The target is the dirigent protein of Providencia sneebia.

Target sequence: MKDPSSVIFMDLKAYSTKIVGDGEEMKICGLVNAKNSYGAYAGSRMFISHVTITGYRIETGFIAISSSNEEDKAILEMCNN

Starting antibody Fv, with heavy chain (HC) and light chain (LC) each numbered sequentially: VH: EVQLVESGGGLVQPGGSLRLSCAASGFTFTAFLMHWVRQAPGKGLEWVGLIEPANGKTIYDPKFQDRATISADNSKNTAYLQMNSLRAEDTAVYYCARESHELLQYWGQGTLVTVSS VL: DIQMTQSPSSLSASVGDRVTITCRASRDISKSLNWYQQKPGKAPKVLIYYALYRIEGVPSRFSGSGSGTDYTLTISSLQPEDFATYYCLQTLGYPWTFGQGTKVEIK

Predicted starting complex, target first:
């Protein structure tokens, strides 16, 4: 993303996947939109983020962001499973 | 910042033993699984096993199970790999890696074990 | 054990070429497969999660595809920094198993 301060997240949903000791592994799904290099929003894309929650802290995870309609469908399928 | 640092590698004679350490920082140690992966010089990656530090549960590749022991000391945020009855084919760089969601995203830089007379 | 057969073992390609690397599992692994890149003297770096999903920060020229037993990593336009060895890793069952690796050399 070219301008992190311009990022808009919408429709966030969180799903518990498993417990590892003190950590709850979760997937967080939603839509992300950010300004392109021309200062305009190019539209929303599906994303999925994988995090571990310890109490109310969010610890390091990873993220995948769709770059196509086909990838949007794949992420939606993963979020619903 | 998540950091993993392996240590304890070196030269060891055939039949000997070695204990490797993986010192972890920057995350809640007992909220993740820790893996050991090795790589012989010029060869591919080989999974050795894992530990869940919160409860001490371990899983090994069967080829190592009778001579490898993975353990953790949660007061030191450190995982260990003990290898016994070392042979020349155990010569490798040994990595520790932190798992989350079946992904090994964070790795140490590795420690070299050389088994030679 | 689930065996992973990775091909080719090595390849040489030019900057800008499309490169494909395949892994075949000895049984259905239901997309429980990740792709790693390793440069000489460095630890592996993850590229692709769950067969399909590019990790944030990984260039969009990398993509994963496949299902069942057959999986592919594609580099759509090879760059000089893509000189590395690539590994698949199945995570459906223990022991976890890597493919034997594919060394990509830039001409």
């Amino acid at each position: 993303m070219k301008d992190p301060s311009s990022v808009i997240f919408m429709d966030l949903k969180a799903y518990s996947t498993k417990i590892v000791g003190d950590g709850e592994e979760m997937k967080i799904c939603g839509l992300v939109n950010a300004k392109n290099s021309y200062g305009a929003y190019a539209g929303s894309r599906m994303f999925i983020s994988h995090v571990t929650i310890t109490g109310y802290r969010i610890e390091t995870g990873f993220i995948a962001i769709s770059s196509s309609n086909e990838e949007d469908k794949a992420i939606l399928e993963m979020c619903n499973n | 910042e998540v950091q993993l640092v392996e240590s304890g590698g070196g030269l060891v004679q055939p039949g000997g033993s070695l204990r490797l350490s993986c010192a972890a920082s920057g995350f809640t140690f007992t909220a993740f699984l820790m893996h050991w992966v090795r790589q012989a010089p010029g060869k591919g990656l080989e999974w050795v096993g894992l530990i869940e530090p919160a409860n001490g549960k371990t899983i090994y590749d069967p080829k190592f199970q009778d001579r490898a022991t993975i353990s953790a000391d949660n007061s030191k945020n450190t995982a260990y790999l003990q290898m016994n009855s070392l042979r020349a084919e155990d010569t490798a760089v040994y990595y520790c890696a932190r798992e989350s969601h079946e992904l090994l995203q964070y790795w140490g830089q590795g420690t070299l074990v050389t088994v030679s007379s | 054990d689930i065996q992973m057969t990775q091909s080719p073992s090595s390849l040489s390609a030019s900057v800008g070429d499309r490169v494909t690397i395949t892994c075949r599992a000895s049984r259905d692994i239901s997309k429980s497969l990740n792709w790693y890149q390793q440069k000489p003297g460095k630890a592996p770096k993850v590229l692709i999660y769950y067969a399909l999903y590019r990790i944030e920060g990984v260039p969009s020229r990398f993509s994963g595809s496949g299902s069942g037993t057959d999986y592919t990593l594609t580099i759509s336009s090879l760059q000089p920094e893509d000189f590395a060895t690539y590994y698949c890793l199945q995570t459906l069952g223990y022991p976890w198993t890597f493919g034997q690796g594919t060394k990509v050399e830039i001409k």

Every structure and every effect on binding described here is predicted by computer, and none is measured.

The first substitution is LC Y49→I, at a framework tyrosine resting against target H50, F62 and M78. The variant ranks level with the starting design, which remains the running best. Isoleucine keeps F62 and M78 but loses H50, and HC R98 drops its hydrogen bond to target T60. A smaller hydrophobic side chain seems adequate for this patch.

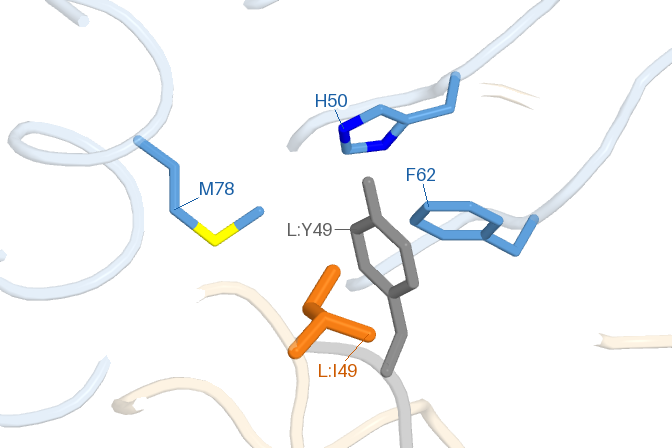
LC Y49→I beside target H50, F62 and M78, with the old side chain gray, the new one orange and target residues blue. Throughout, dashed lines are the polar contacts of just the one model drawn; some don't hold up in repeat predictions, and the text doesn't count them.

LC Y49→R replaces the same ring with a long, positively charged side chain. Predicted affinity is far lower, and the model cannot place the antibody reliably. Since isoleucine is tolerated, the likely trouble is putting a charge against nonpolar F62 and M78 on the target.

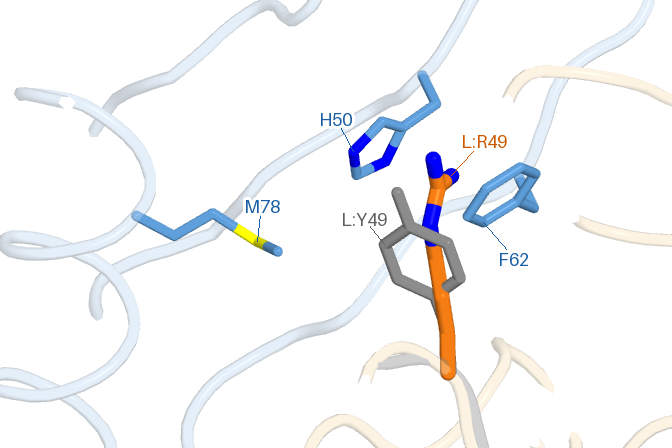
LC Y49→R, overlaid on the earlier design's pose, with target H50, F62 and M78.

In CDR-H1, HC T30→K changes a threonine that hydrogen-bonds to target D22 through both backbone and side chain. This variant scores below the running best, and its position on the target is uncertain. Lysine might look like a natural partner for aspartate, but a short hydroxyl side chain may suit this close approach to the loop better.

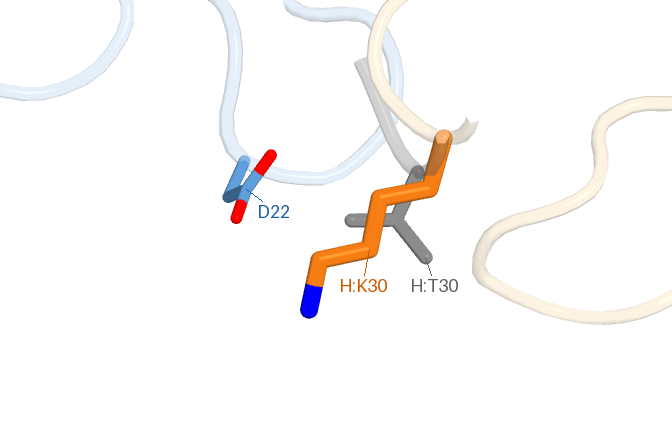
HC T30→K near target D22.

HC Q105→F alters a CDR-H3 glutamine that lies against target F62. It is predicted to weaken binding greatly, and no dependable complex emerges. Aromatic rings often pair well, but several binder residues already surround F62, so there may be no room for a rigid ring.

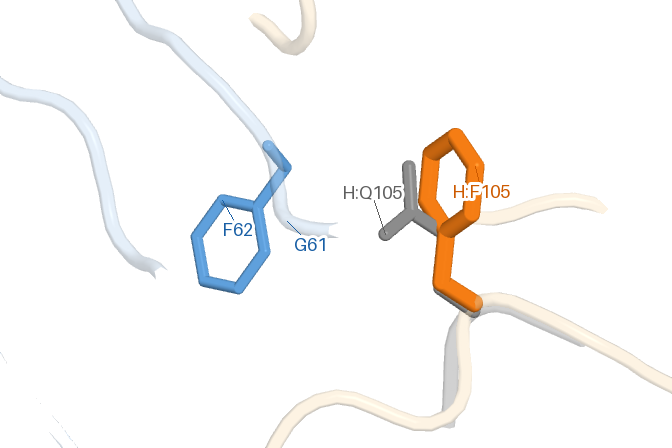
HC Q105→F, overlaid on the earlier design's pose, with target G61 and F62.

HC E52→D shortens a CDR-H2 glutamate that touches target V20 and hydrogen-bonds to the backbone of G21. The variant ranks far lower, with no trustworthy binding geometry. The shorter side chain may hold its charge in an awkward place, though there are no contacts to confirm this.

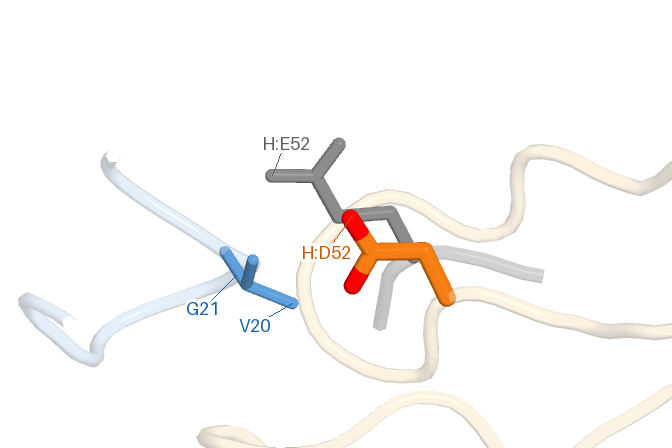
HC E52→D near target V20 and G21.

Back in CDR-H1, HC F32→W enlarges a ring that sits on target T52 and E59. Predicted affinity is essentially unchanged, so phenylalanine stays. Tryptophan keeps both partners, reaches G61 and hydrogen-bonds to E59. Elsewhere, LC R54 gains a hydrogen bond to target S67, while HC R98 loses its bond to T60 and HC H101 slips off M26. The gains and losses may cancel.

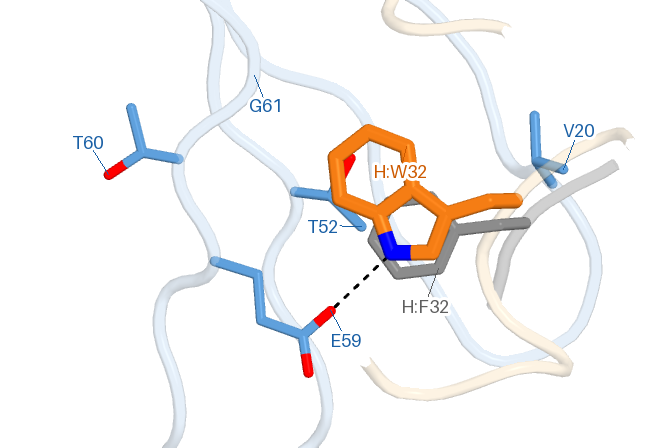
HC F32→W among target V20, T52, E59, T60 and G61.

HC S100→D adds a negative charge in CDR-H3, where serine only grazes target E25, T52 and F62. The variant ranks higher and becomes the running best. Aspartate settles against F62, and LC Y49 gains a hydrogen bond to target H50 and a contact with A64. With no new salt bridge, the benefit may come from a subtle reseating of the loop and its neighbors.

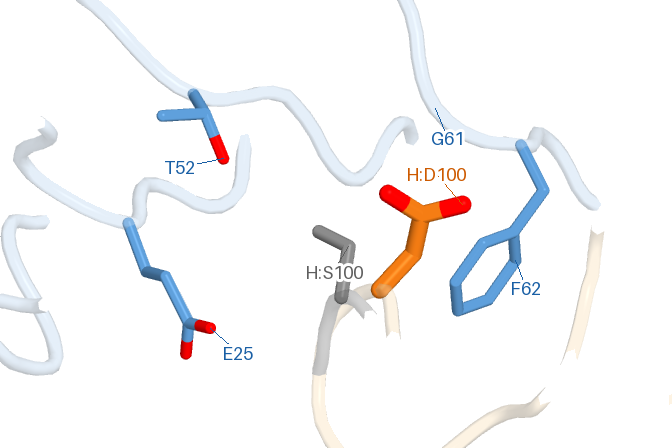
HC S100→D with target E25, T52, G61 and F62.

With HC D100 in place, HC F32→N swaps the ring over target T52 and E59 for a small amide. Binding is predicted to weaken. Asparagine merely brushes V20 and E59, and although HC A31 now meets target D22, LC Y49 loses its hydrogen bond to H50. Given that tryptophan is tolerated, this position seems to need a broad side chain to cover the surface.

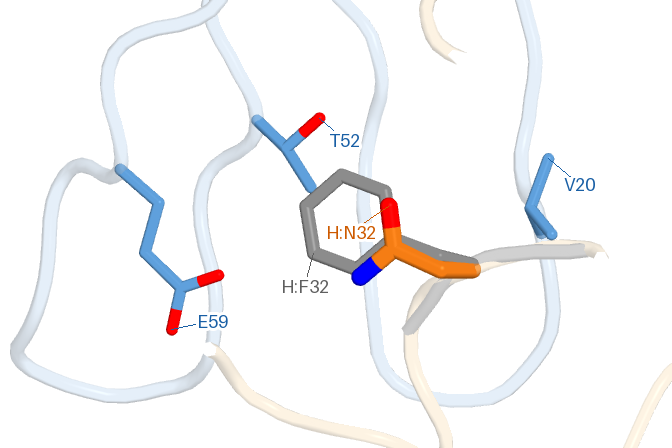
HC F32→N with target V20, T52 and E59.

HC H101→G removes a CDR-H3 side chain that contacts target E25, H50, V51 and F62 and hydrogen-bonds to the backbones of M26 and V51. The result scores below the running best. Glycine manages only a backbone hydrogen bond to E25, and a new contact between HC D100 and target G61 does not compensate. Histidine probably matters because it both fills this space and bonds to the strands lining it.

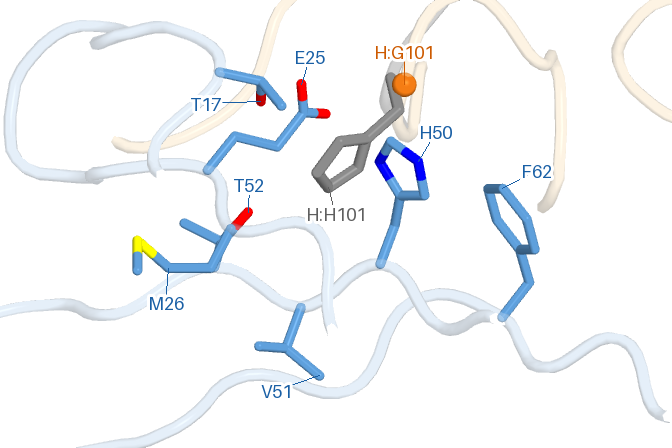
HC H101→G with target T17, E25, M26, H50, V51, T52 and F62.

HC E52→S returns to the glutamate that hydrogen-bonds to the backbone of target G21. This variant ranks about the same and is not carried forward. Serine makes no lasting contact, while HC T30 leans more closely on target D22. The glutamate's bond therefore looks dispensable, and its loss alone cannot explain the earlier aspartate result. A misplaced charge may cost more than a missing contact.

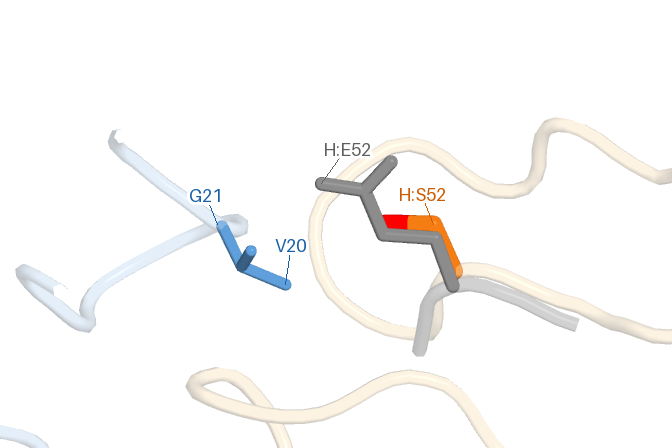
HC E52→S near target V20 and G21.

At the end of CDR-H3, HC Y106→L replaces a tyrosine that only skims target T60 and G61. Predicted binding holds steady, and the running best stands. Leucine has no consistent partner, suggesting a peripheral position. HC F32 and D100 pick up contacts with target T60, and HC H101 hydrogen-bonds to T52, without a clear net benefit.

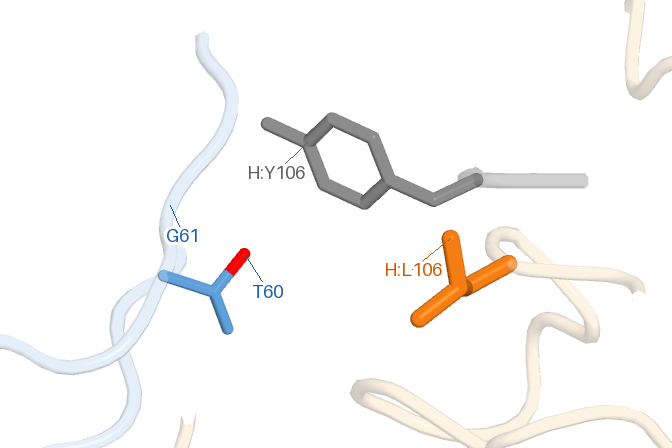
HC Y106→L near target T60 and G61.

HC A31→S adds a hydroxyl to a CDR-H1 alanine in faint contact with target V20, D22, G23, T52 and T54. The substitution is predicted to strengthen binding and joins the running best. Serine hydrogen-bonds to the backbone of G23 and to T54. It appears to satisfy polar groups already within reach while adding very little bulk.

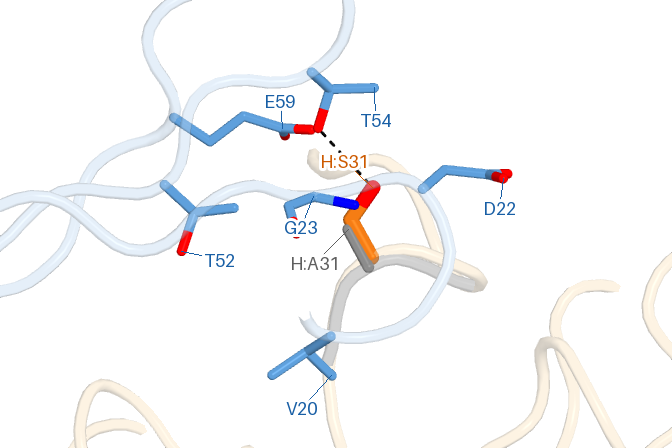
HC A31→S among target V20, D22, G23, T52, T54 and E59.

HC E102→N neutralizes a CDR-H3 glutamate that makes only glancing contact with target K18. The variant scores far below the running best, and the model settles on no convincing arrangement. So light a contact does not explain so large a drop. The negative charge may attract K18 from a distance, or glutamate may support the loop's shape.

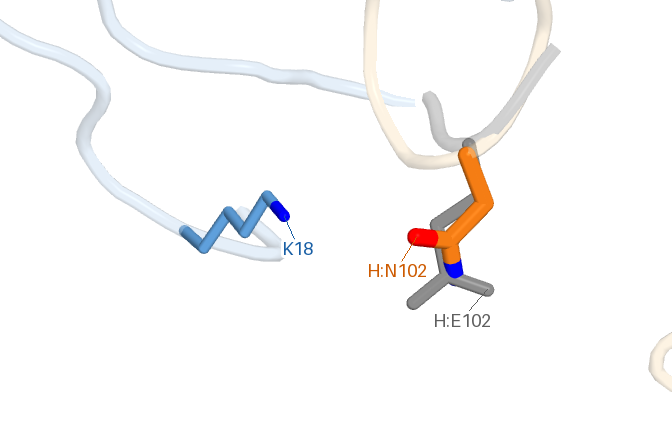
HC E102→N, overlaid on the earlier design's pose, with target K18.

In CDR-L2, LC Y53→I changes a tyrosine that lies along a target helix, touching A74, I75 and M78 and hydrogen-bonding to the backbone of A74. Predicted affinity is higher, making this the new running best. Isoleucine keeps only A74 and I75, but salt bridges form from HC E99 to target K18 and from LC K31 to target E77, and HC Q105 regains F62. Some contacts go, including the salt bridge from LC R54 to target E71. A compact hydrophobic side chain may fit the helix better and let the antibody shift favorably.

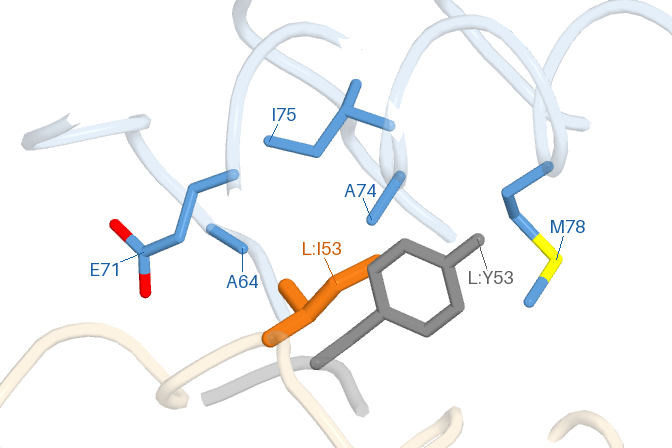
LC Y53→I with target A64, E71, A74, I75 and M78.

LC L92→D introduces a charge in CDR-L3, where leucine has no regular contact with the target. The variant ranks neither clearly higher nor lower, so leucine stays. Aspartate does not engage the target either, which probably explains the indifference. Among small shifts elsewhere, LC R54 recovers its salt bridge to target E71 and LC Y50 loses a hydrogen bond to target E77.

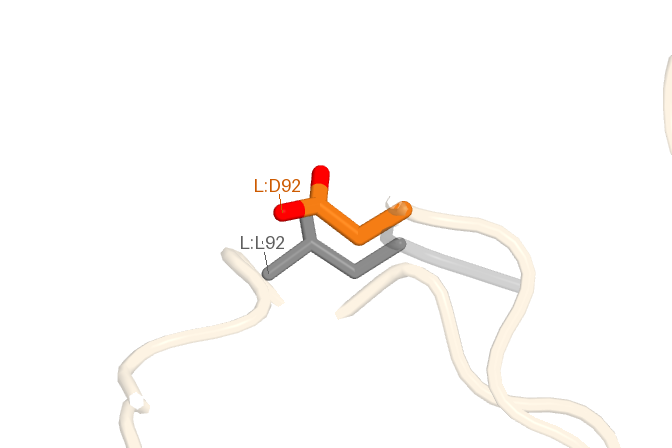
LC L92→D, with no target residue close enough to be drawn.

The best design overall carries HC S100→D, HC A31→S and LC Y53→I. It ranks far higher than the starting design, and its interface is modelled with confidence.

Final design: VH: EVQLVESGGGLVQPGGSLRLSCAASGFTFTSFLMHWVRQAPGKGLEWVGLIEPANGKTIYDPKFQDRATISADNSKNTAYLQMNSLRAEDTAVYYCAREDHELLQYWGQGTLVTVSS VL: DIQMTQSPSSLSASVGDRVTITCRASRDISKSLNWYQQKPGKAPKVLIYYALIRIEGVPSRFSGSGSGTDYTLTISSLQPEDFATYYCLQTLGYPWTFGQGTKVEIK

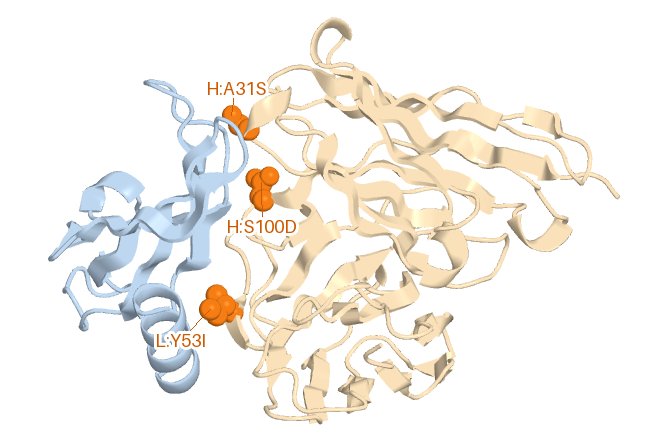
The final complex, with the target pale blue, the binder pale orange and the side chains that differ from the start as orange spheres.

The predictions favor a binder built around target F62, which is surrounded by HC D100, H101, L103 and Q105 and LC Y49. Within that cluster, histidine at HC 101 supplies both shape and hydrogen bonds, and LC 49 accepts tyrosine or isoleucine. On the helix at target A74 and I75, a compact hydrophobic residue at LC 53 is preferred. Near target D22, G23 and T54, small hydroxyl side chains suit HC 30 and 31, while HC 32 does best with an aromatic ring over T52 and E59. Glutamate at HC 102, near target K18, is worth keeping despite its faint contact.

The predictions argue against arginine at LC 49, lysine at HC 30, phenylalanine at HC 105 and aspartate at HC 52, and against stripping bulk from HC 32 or 101. The substitutions tried at HC 106 and LC 92, which have little or no contact with the target, offer no clear predicted gain.